Substitutions in a nanobody against an IDEAL domain protein

Our target is an IDEAL domain-containing protein from Savagea, or possibly one domain of it: MENKYFYKQLPTTAQRQFQEETNQLLSDIYTDLFLQSVHQEQTIARIERLIDQALDDRDVEAFQQYSELLGTLEKE

We start from this 116-residue nanobody, numbered sequentially along the chain: QVQLVESGGGLVQPGGRLRLSCAASGFRYRIHIMQWYRQSPGTERELVAAIYGRSGRPDYGDSVKGRFTISRDNAKTTVYLEMNSLKPEDTATYYCSADRAVNEYWGRGTQVTVSS

Folding the sequences together gives this model.
């Protein structure tokens, strides 16, 4: 568990600027994590559509390939 | 916890009707295939009916085609098997099965007995 660095009290103007920069960094980080999560969900959804198509087409080989790929993606 | 719970089995006379239900719970992701199997003592487990994918296309074993109908609810978490014109040969334990990716899940089964 990494140790956190404690900030010391800063002058009022510098304290406000530091807080604003910190809030922007946190917002950027949350945005990046959200986009990564959405991308993974979109990939899963696309593979699910391919599985559905393979089932409708009775394409056993495609169904097996996409099911295995999905199983790999769903493992941690 | 993934669970499949069958219900609706029972004793019925030949020519009768039953409706089986299979409720799926605990799935985090969409189920690709839901199926009904049956097994009589001393025999191999037999595929009875399946319902596939988003389209809900059904398939049936030859021995039940025209007599049984598989369906599912709009939420796609409960599958049904309507059994009409039941025969003594339909006597079996009926099992619900669900497939997601490479994983296969089974219920405990419900008994159907067709006897005069």
């Amino acid at each position: 568990m990494e140790n956190k660095y404690f900030y010391k009290q800063l002058p009022t103007t510098a304290q406000r600027q530091f807080q604003e920069e910190t809030n922007q960094l946190l917002s950027d980080i949350y945005t990046d994590l959200f986009l990564q999560s959405v991308h993974q969900e979109q990939t899963i959804a696309r593979i699910e559509r391919l599985i559905d198509q393979a089932l409708d087409d009775r394409d056993v080989e495609a169904f097996q390939q996409y099911s295995e790929l999905l199983g790999t993606l769903e493992k941690e | 916890q993934v669970q499949l719970v069958e219900s609706g089995g029972g004793l019925v006379q030949p020519g009768g009707r039953l409706r089986l239900s299979c409720a799926a719970s605990g799935f985090r992701y969409r189920i690709h295939i839901m199926q009904w199997y049956r097994q009589s003592p001393g025999t191999e487990r037999e595929l009875v009916a399946a319902i596939y994918g988003r389209s809900g296309r059904p398939d049936y074993g030859d021995s039940v085609k025209g007599r049984f109908t598989i369906s599912r609810d709009n939420a796609k978490t409960t599958v049904y098997l309507e059994m009409n014109s039941l025969k003594p040969e339909d006597t079996a334990t009926y099992y619900c099965s669900a497939d997601r990716a490479v994983n296969e899940y089974w219920g405990r089964g419900t008994q159907v007995t067709v006897s005069s």

The target site is almost entirely helical. It offers the acidic residues E41, E48, D52, D56, E68 and E74, the hydrophobic I44, I51, L55, F63 and L70, the small S67 and G71, and R58 in a loop.

Every structure and every effect on binding here is computed, not measured. Each candidate makes substitutions in the reference, our best design so far, and is compared with it. The first reference is the starting nanobody, which the prediction cannot place reliably on the target.

1. We begin with H32->T + R54->V, in CDR1 and CDR2, and predicted affinity falls. Both side chains become smaller and branched, and a positive charge goes. Neither design has a dependable pose, so contacts cannot explain the fall. We keep the starting sequence.

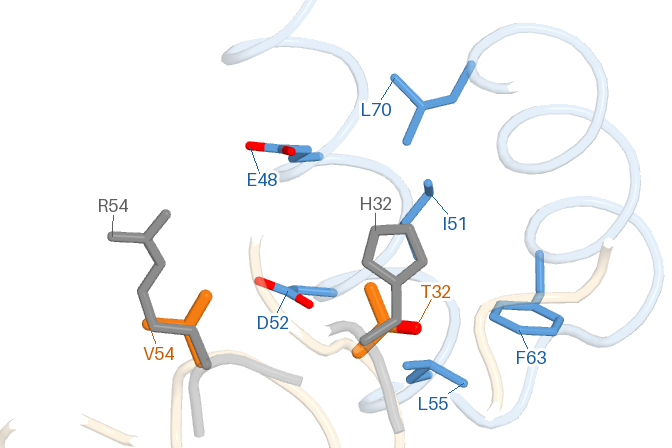
H32->T + R54->V with target E48, I51, D52, L55, F63 and L70, showing old side chains in gray, new ones in orange and target residues in blue. Only one of the repeated predictions is pictured each time, with dashes for its possible hydrogen bonds; only those that persist from model to model count as bonds in the text.

2. With G53->N + D59->S, both in CDR2, predicted affinity is lower. The loop gives up a flexible glycine and a negative charge, but the placement remains uncertain and we cannot separate their effects. Neither substitution is kept.

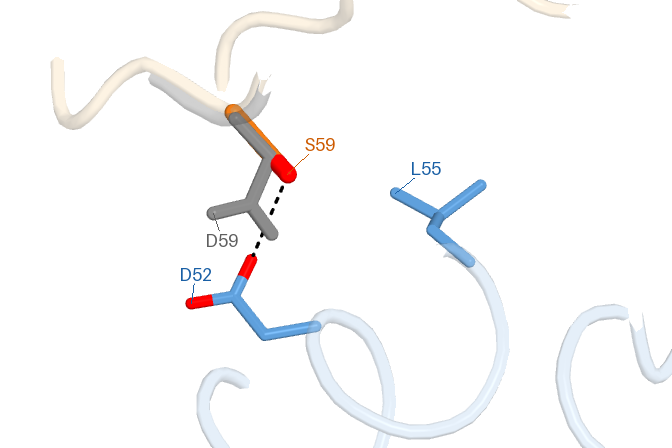
D59->S with target D52 and L55, the old binder superimposed on the new pose.

3. For H32->W in CDR1, predicted affinity is about the same. A pose does emerge, with the large indole ring lying against target E48, I51, L55 and F63. That largely hydrophobic patch is a plausible home for tryptophan, yet the contacts bring no clear advantage, and the reference stays.

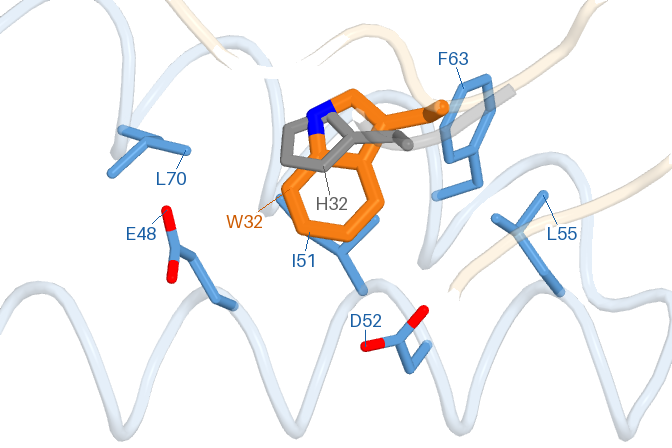
H32->W with target E48, I51, D52, L55, F63 and L70.

4. Next comes S55->K + A101->L, in CDR2 and CDR3, and predicted affinity falls. Two small side chains become large, one charged and one hydrophobic. Crowding is conceivable, but we have no trustworthy pose in which to check it. We discard the pair.

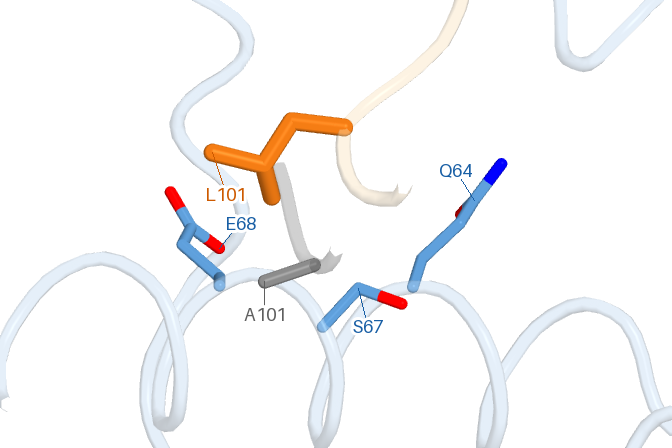
A101->L with target Q64, S67 and E68, the old binder overlaid on the new pose.

5. R30->H, in CDR1, leaves predicted affinity essentially unchanged. A long cation gives way to a shorter, mostly neutral ring. The nanobody still has no settled position, so we learn little about this residue and retain arginine.

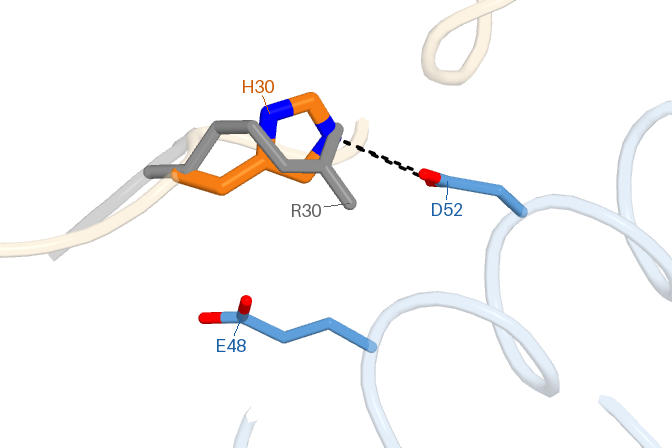
R30->H with target E48 and D52.

6. With R57->T in CDR2, predicted affinity holds roughly level. Trading the positive charge for a small polar group does not resolve how the nanobody docks. The reference is unchanged.

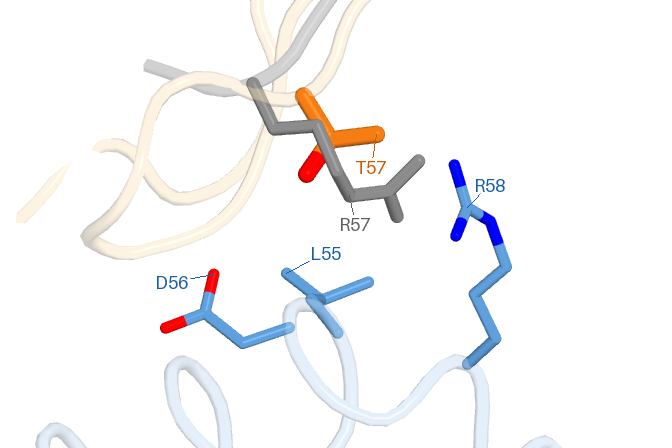
R57->T with target L55, D56 and R58.

7. R100->K, in CDR3, gives lower predicted affinity. The charge is conserved, so the difference may lie in arginine's flat guanidinium group, which can donate hydrogen bonds in more directions. No reliable contacts are available to support that inference. R100 stays.

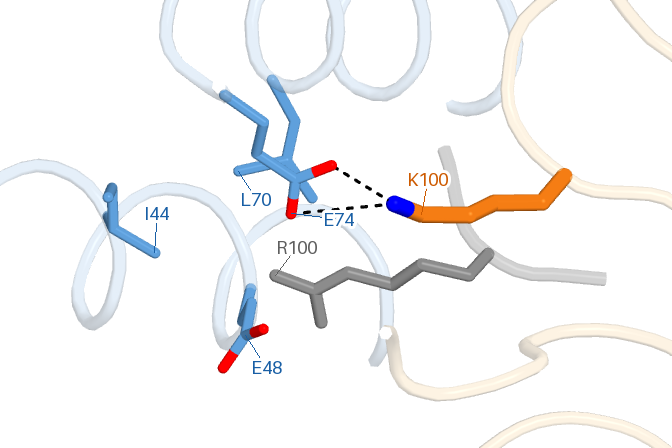
R100->K with target I44, E48, L70 and E74.

8. For Y29->F + I33->M in CDR1, together with R54->Y in CDR2, predicted affinity is lower. We lose a hydroxyl, exchange a branched side chain for a flexible one, and replace a charge with a ring. With the pose unresolved, the cause is unknown, and all three are dropped.

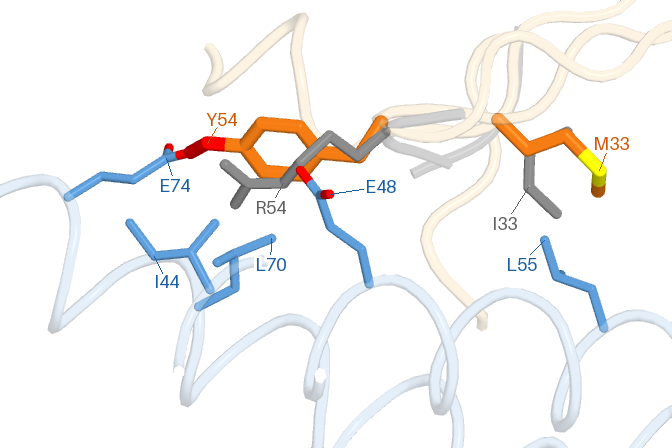
R54->Y + I33->M with target I44, E48, L55, L70 and E74, the old binder superimposed on the new pose.

9. Now take Y52->D in CDR2: predicted affinity hardly moves. We might expect an extra carboxylate to be unwelcome at an acidic site, but neither version docks convincingly enough to test that idea. We continue with tyrosine.

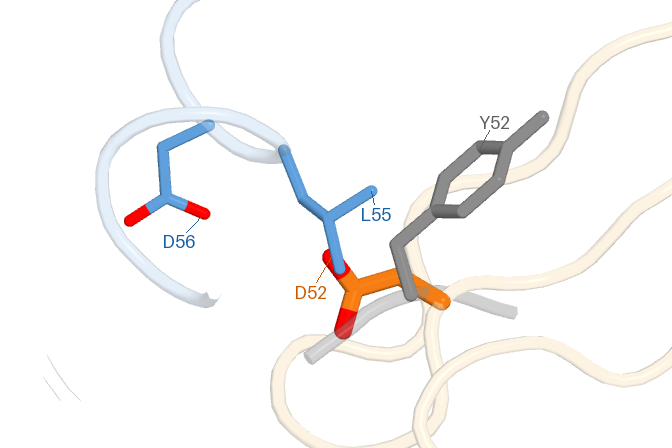
Y52->D with target L55 and D56.

10. With S55->W in CDR2, predicted affinity falls. This time the serine is replaced on its own. Taken with candidate 4, the result suggests that this position dislikes bulk or needs its hydroxyl, although the pose is again uncertain. Serine is retained.

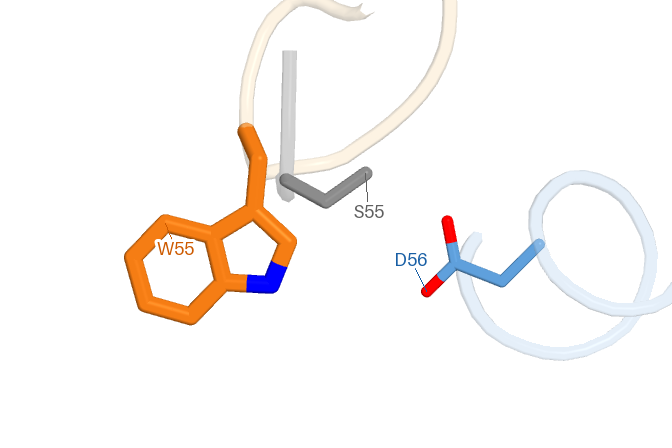
S55->W with target D56.

11. V102->A, in CDR3, makes predicted affinity rise. The nanobody now takes up a defined pose, with the alanine methyl resting against target S67 and E68. Perhaps valine's branching near the backbone hinders a close approach to this helix. This candidate becomes the reference.

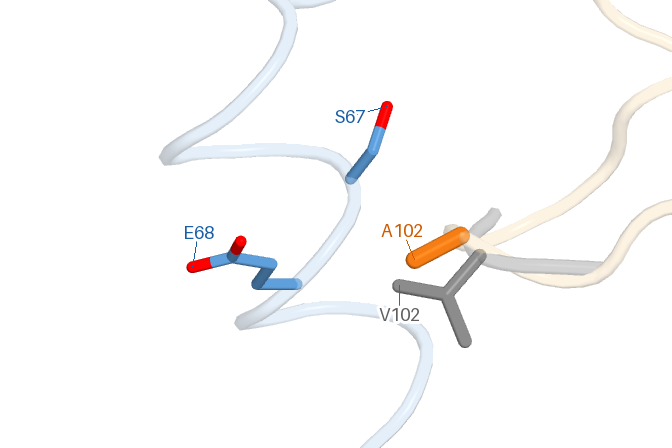
V102->A with target S67 and E68.

12. With R57->W + A102->L, in CDR2 and CDR3, predicted affinity is higher. Binder R57 lies close to target R58, two positive charges together. Tryptophan removes that likely repulsion, still lies against R58, and preserves the hydrogen bond to the backbone of target L55. Leucine at 102 contacts target F63 and S67 in place of S67 and E68. Binder R30 and H32 gain hydrogen bonds to target E48, while binder D59 loses its salt bridge to target R58, and binder Y29 and A101 lose touch with target E74 and L70, respectively. We carry both substitutions forward without knowing their separate shares.

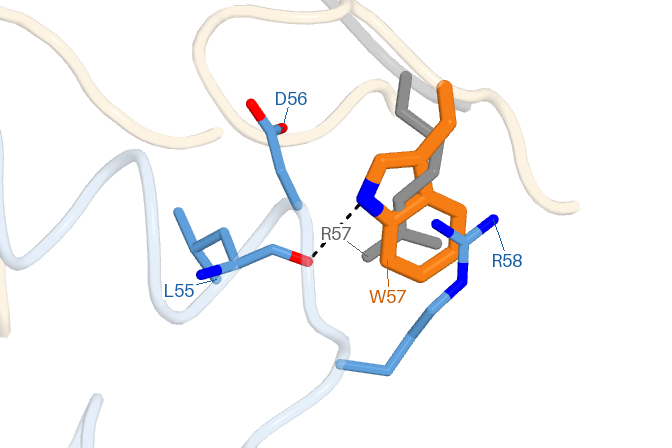
R57->W with target L55, D56 and R58.

13. For R54->G + S55->A + W57->F, all in CDR2, predicted affinity falls sharply. In the reference, the backbone of binder R54 hydrogen-bonds to target D52 and D56, S55 bonds to D56 through both backbone and side chain, and W57 bonds to the backbone of target L55. Alanine lacks the hydroxyl, phenylalanine lacks the ring NH, and glycine may loosen the loop. The pose is no longer dependable, and we keep the reference.

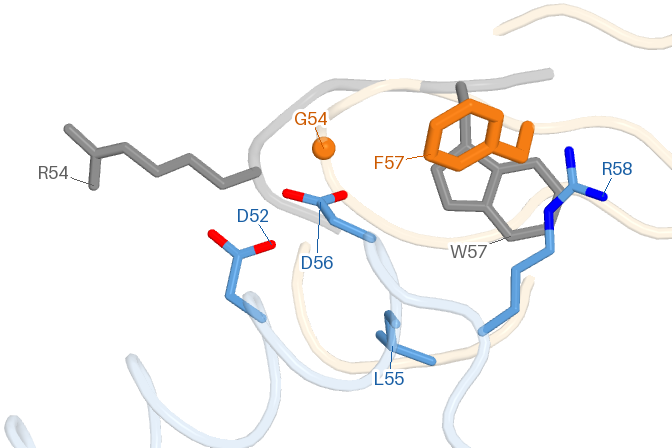
W57->F + R54->G with target D52, L55, D56 and R58.

14. R30->A in CDR1, combined with Y52->P + G53->A in CDR2, gives much lower predicted affinity. We remove the salt bridge from binder R30 to target D52 and the tyrosine ring that rests on target L55. Binder G53 only grazes the target, but proline and alanine together could constrain the loop. Any of these might explain why the docking becomes uncertain. None is adopted.

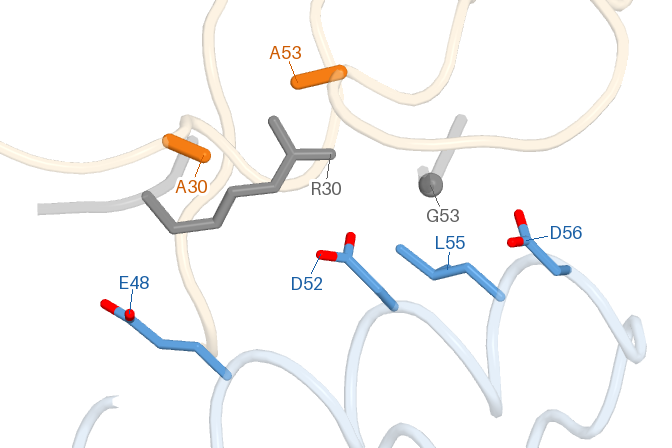
R30->A + G53->A with target E48, D52, L55 and D56, the variant overlaid on the earlier design's pose.

15. With Y29->R + L102->A, in CDR1 and CDR3, predicted affinity rises. Tyrosine lies against target I44 and E48. Arginine keeps the I44 contact and forms salt bridges to target E41 and E74, a natural match for this acidic surface. Alanine at 102 returns to target S67 and E68, binder A101 regains target L70, and W57 settles against target L55. Against that, binder R28 loses its salt bridge to E41, and R30 its contacts with E48. The new salt bridges are a plausible reason for the gain, though they are not tested alone. This is our new reference.

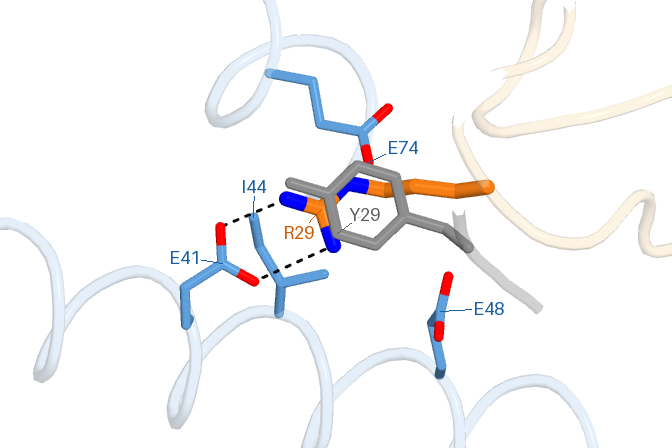
Y29->R with target E41, I44, E48 and E74.

16. For H32->I + R100->L, in CDR1 and CDR3, predicted affinity is far lower. In the reference, histidine sits against target E48 and I51, while arginine forms salt bridges with target E48 and E74. Both replacements are purely hydrophobic, and the defined pose disappears. Leaving those carboxylates without a partner is a likely cost, consistent with the sensitivity of position 100 in candidate 7. We reject the pair.

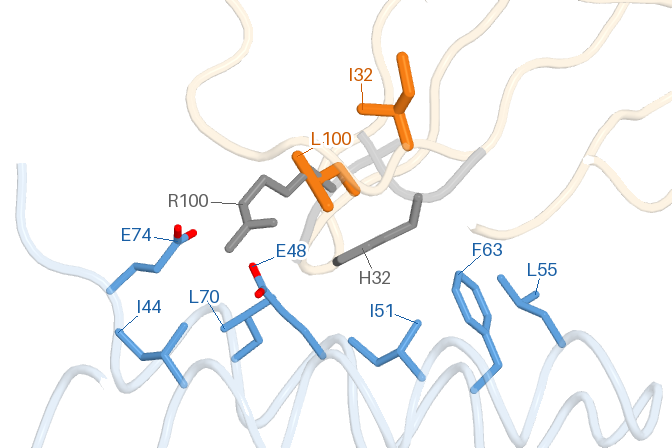
H32->I + R100->L with target I44, E48, I51, L55, F63, L70 and E74.

17. R54->L + P58->T in CDR2, with D99->I in CDR3, gives higher predicted affinity. Leucine keeps the backbone hydrogen bond to target D52 but loses arginine's close packing there. Binder position 58 has no lasting target contact in either form, and 99 only brushes target F63. Binder H32 gains a hydrogen bond to target E48. These contacts do little to explain the rise; loop shape or the removal of a negative charge may contribute. All three substitutions enter the reference.

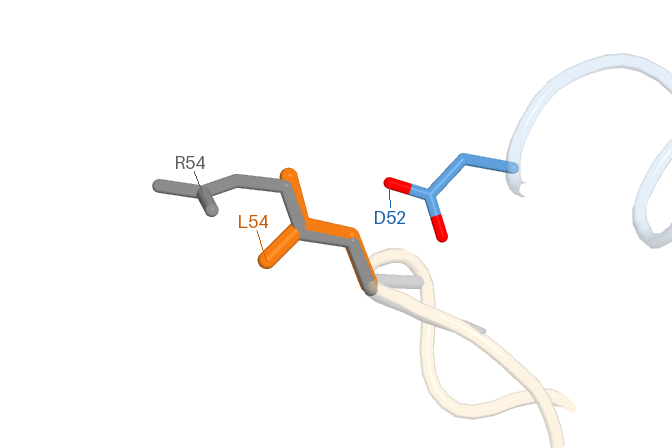
R54->L with target D52.

18. With R29->Y + W57->N, in CDR1 and CDR2, predicted affinity falls steeply. Tyrosine touches target I44 and E74 but cannot replace the salt bridges to E41 and E74. Asparagine hydrogen-bonds to target D56, giving up tryptophan's backbone bond to L55 and its broad contact with L55 and R58. Binder Y52 picks up contacts with those two residues, and H32 gains target F63 while losing its bond to E48. The new contacts apparently cannot compensate, so the reference stands.

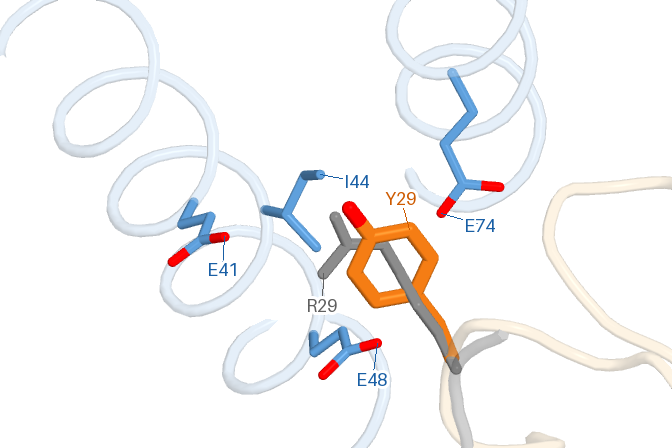
R29->Y with target E41, I44, E48 and E74.

The best design overall is candidate 17, which differs from the start by Y29->R + R54->L + R57->W + P58->T + D99->I + V102->A. Its predicted affinity is much higher than the starting nanobody's, and its modelled interface is moderately confident. Here is its sequence: QVQLVESGGGLVQPGGRLRLSCAASGFRRRIHIMQWYRQSPGTERELVAAIYGLSGWTDYGDSVKGRFTISRDNAKTTVYLEMNSLKPEDTATYYCSAIRAANEYWGRGTQVTVSS

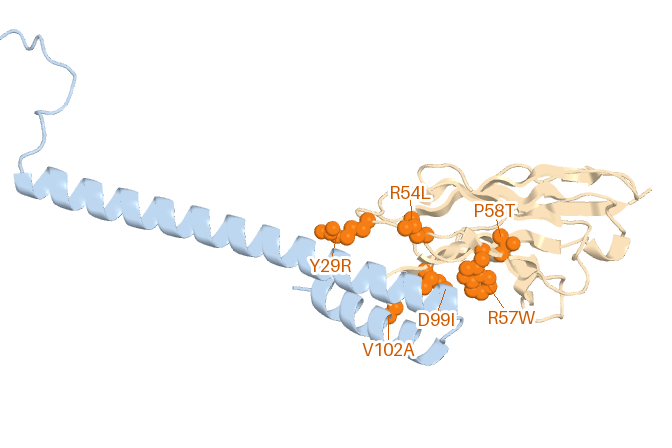
The whole final complex, with the target in pale blue, the binder in pale orange and the side chains that differ from the start as orange spheres.

So what does this target want? The predictions favor positive side chains facing its carboxylates: binder R29 pairs with target E41 and E74, R100 with E48 and E74, and R30 with D52. Binder H32 adds a hydrogen bond to target E48 and lies against I51, while I33 covers target L55 and F63.

In CDR2, they favor hydrogen-bond donors: the backbone of binder residue 54 for target D52, and a small serine at 55 for target D56. At 57, the preferred design has tryptophan, which bonds to the backbone of target L55 and lies against L55 and R58. In CDR3, alanines at 101 and 102 fit against target L70, S67 and E68, although leucine at 102 also appears in an improved candidate.

The predictions argue against bulk at binder position 55, valine at 102 and even a conservative lysine at 100. More tentatively, since these substitutions come in groups, avoid a positive charge beside target R58, and avoid stripping away the arginines and hydrogen-bond donors that meet the acidic surface.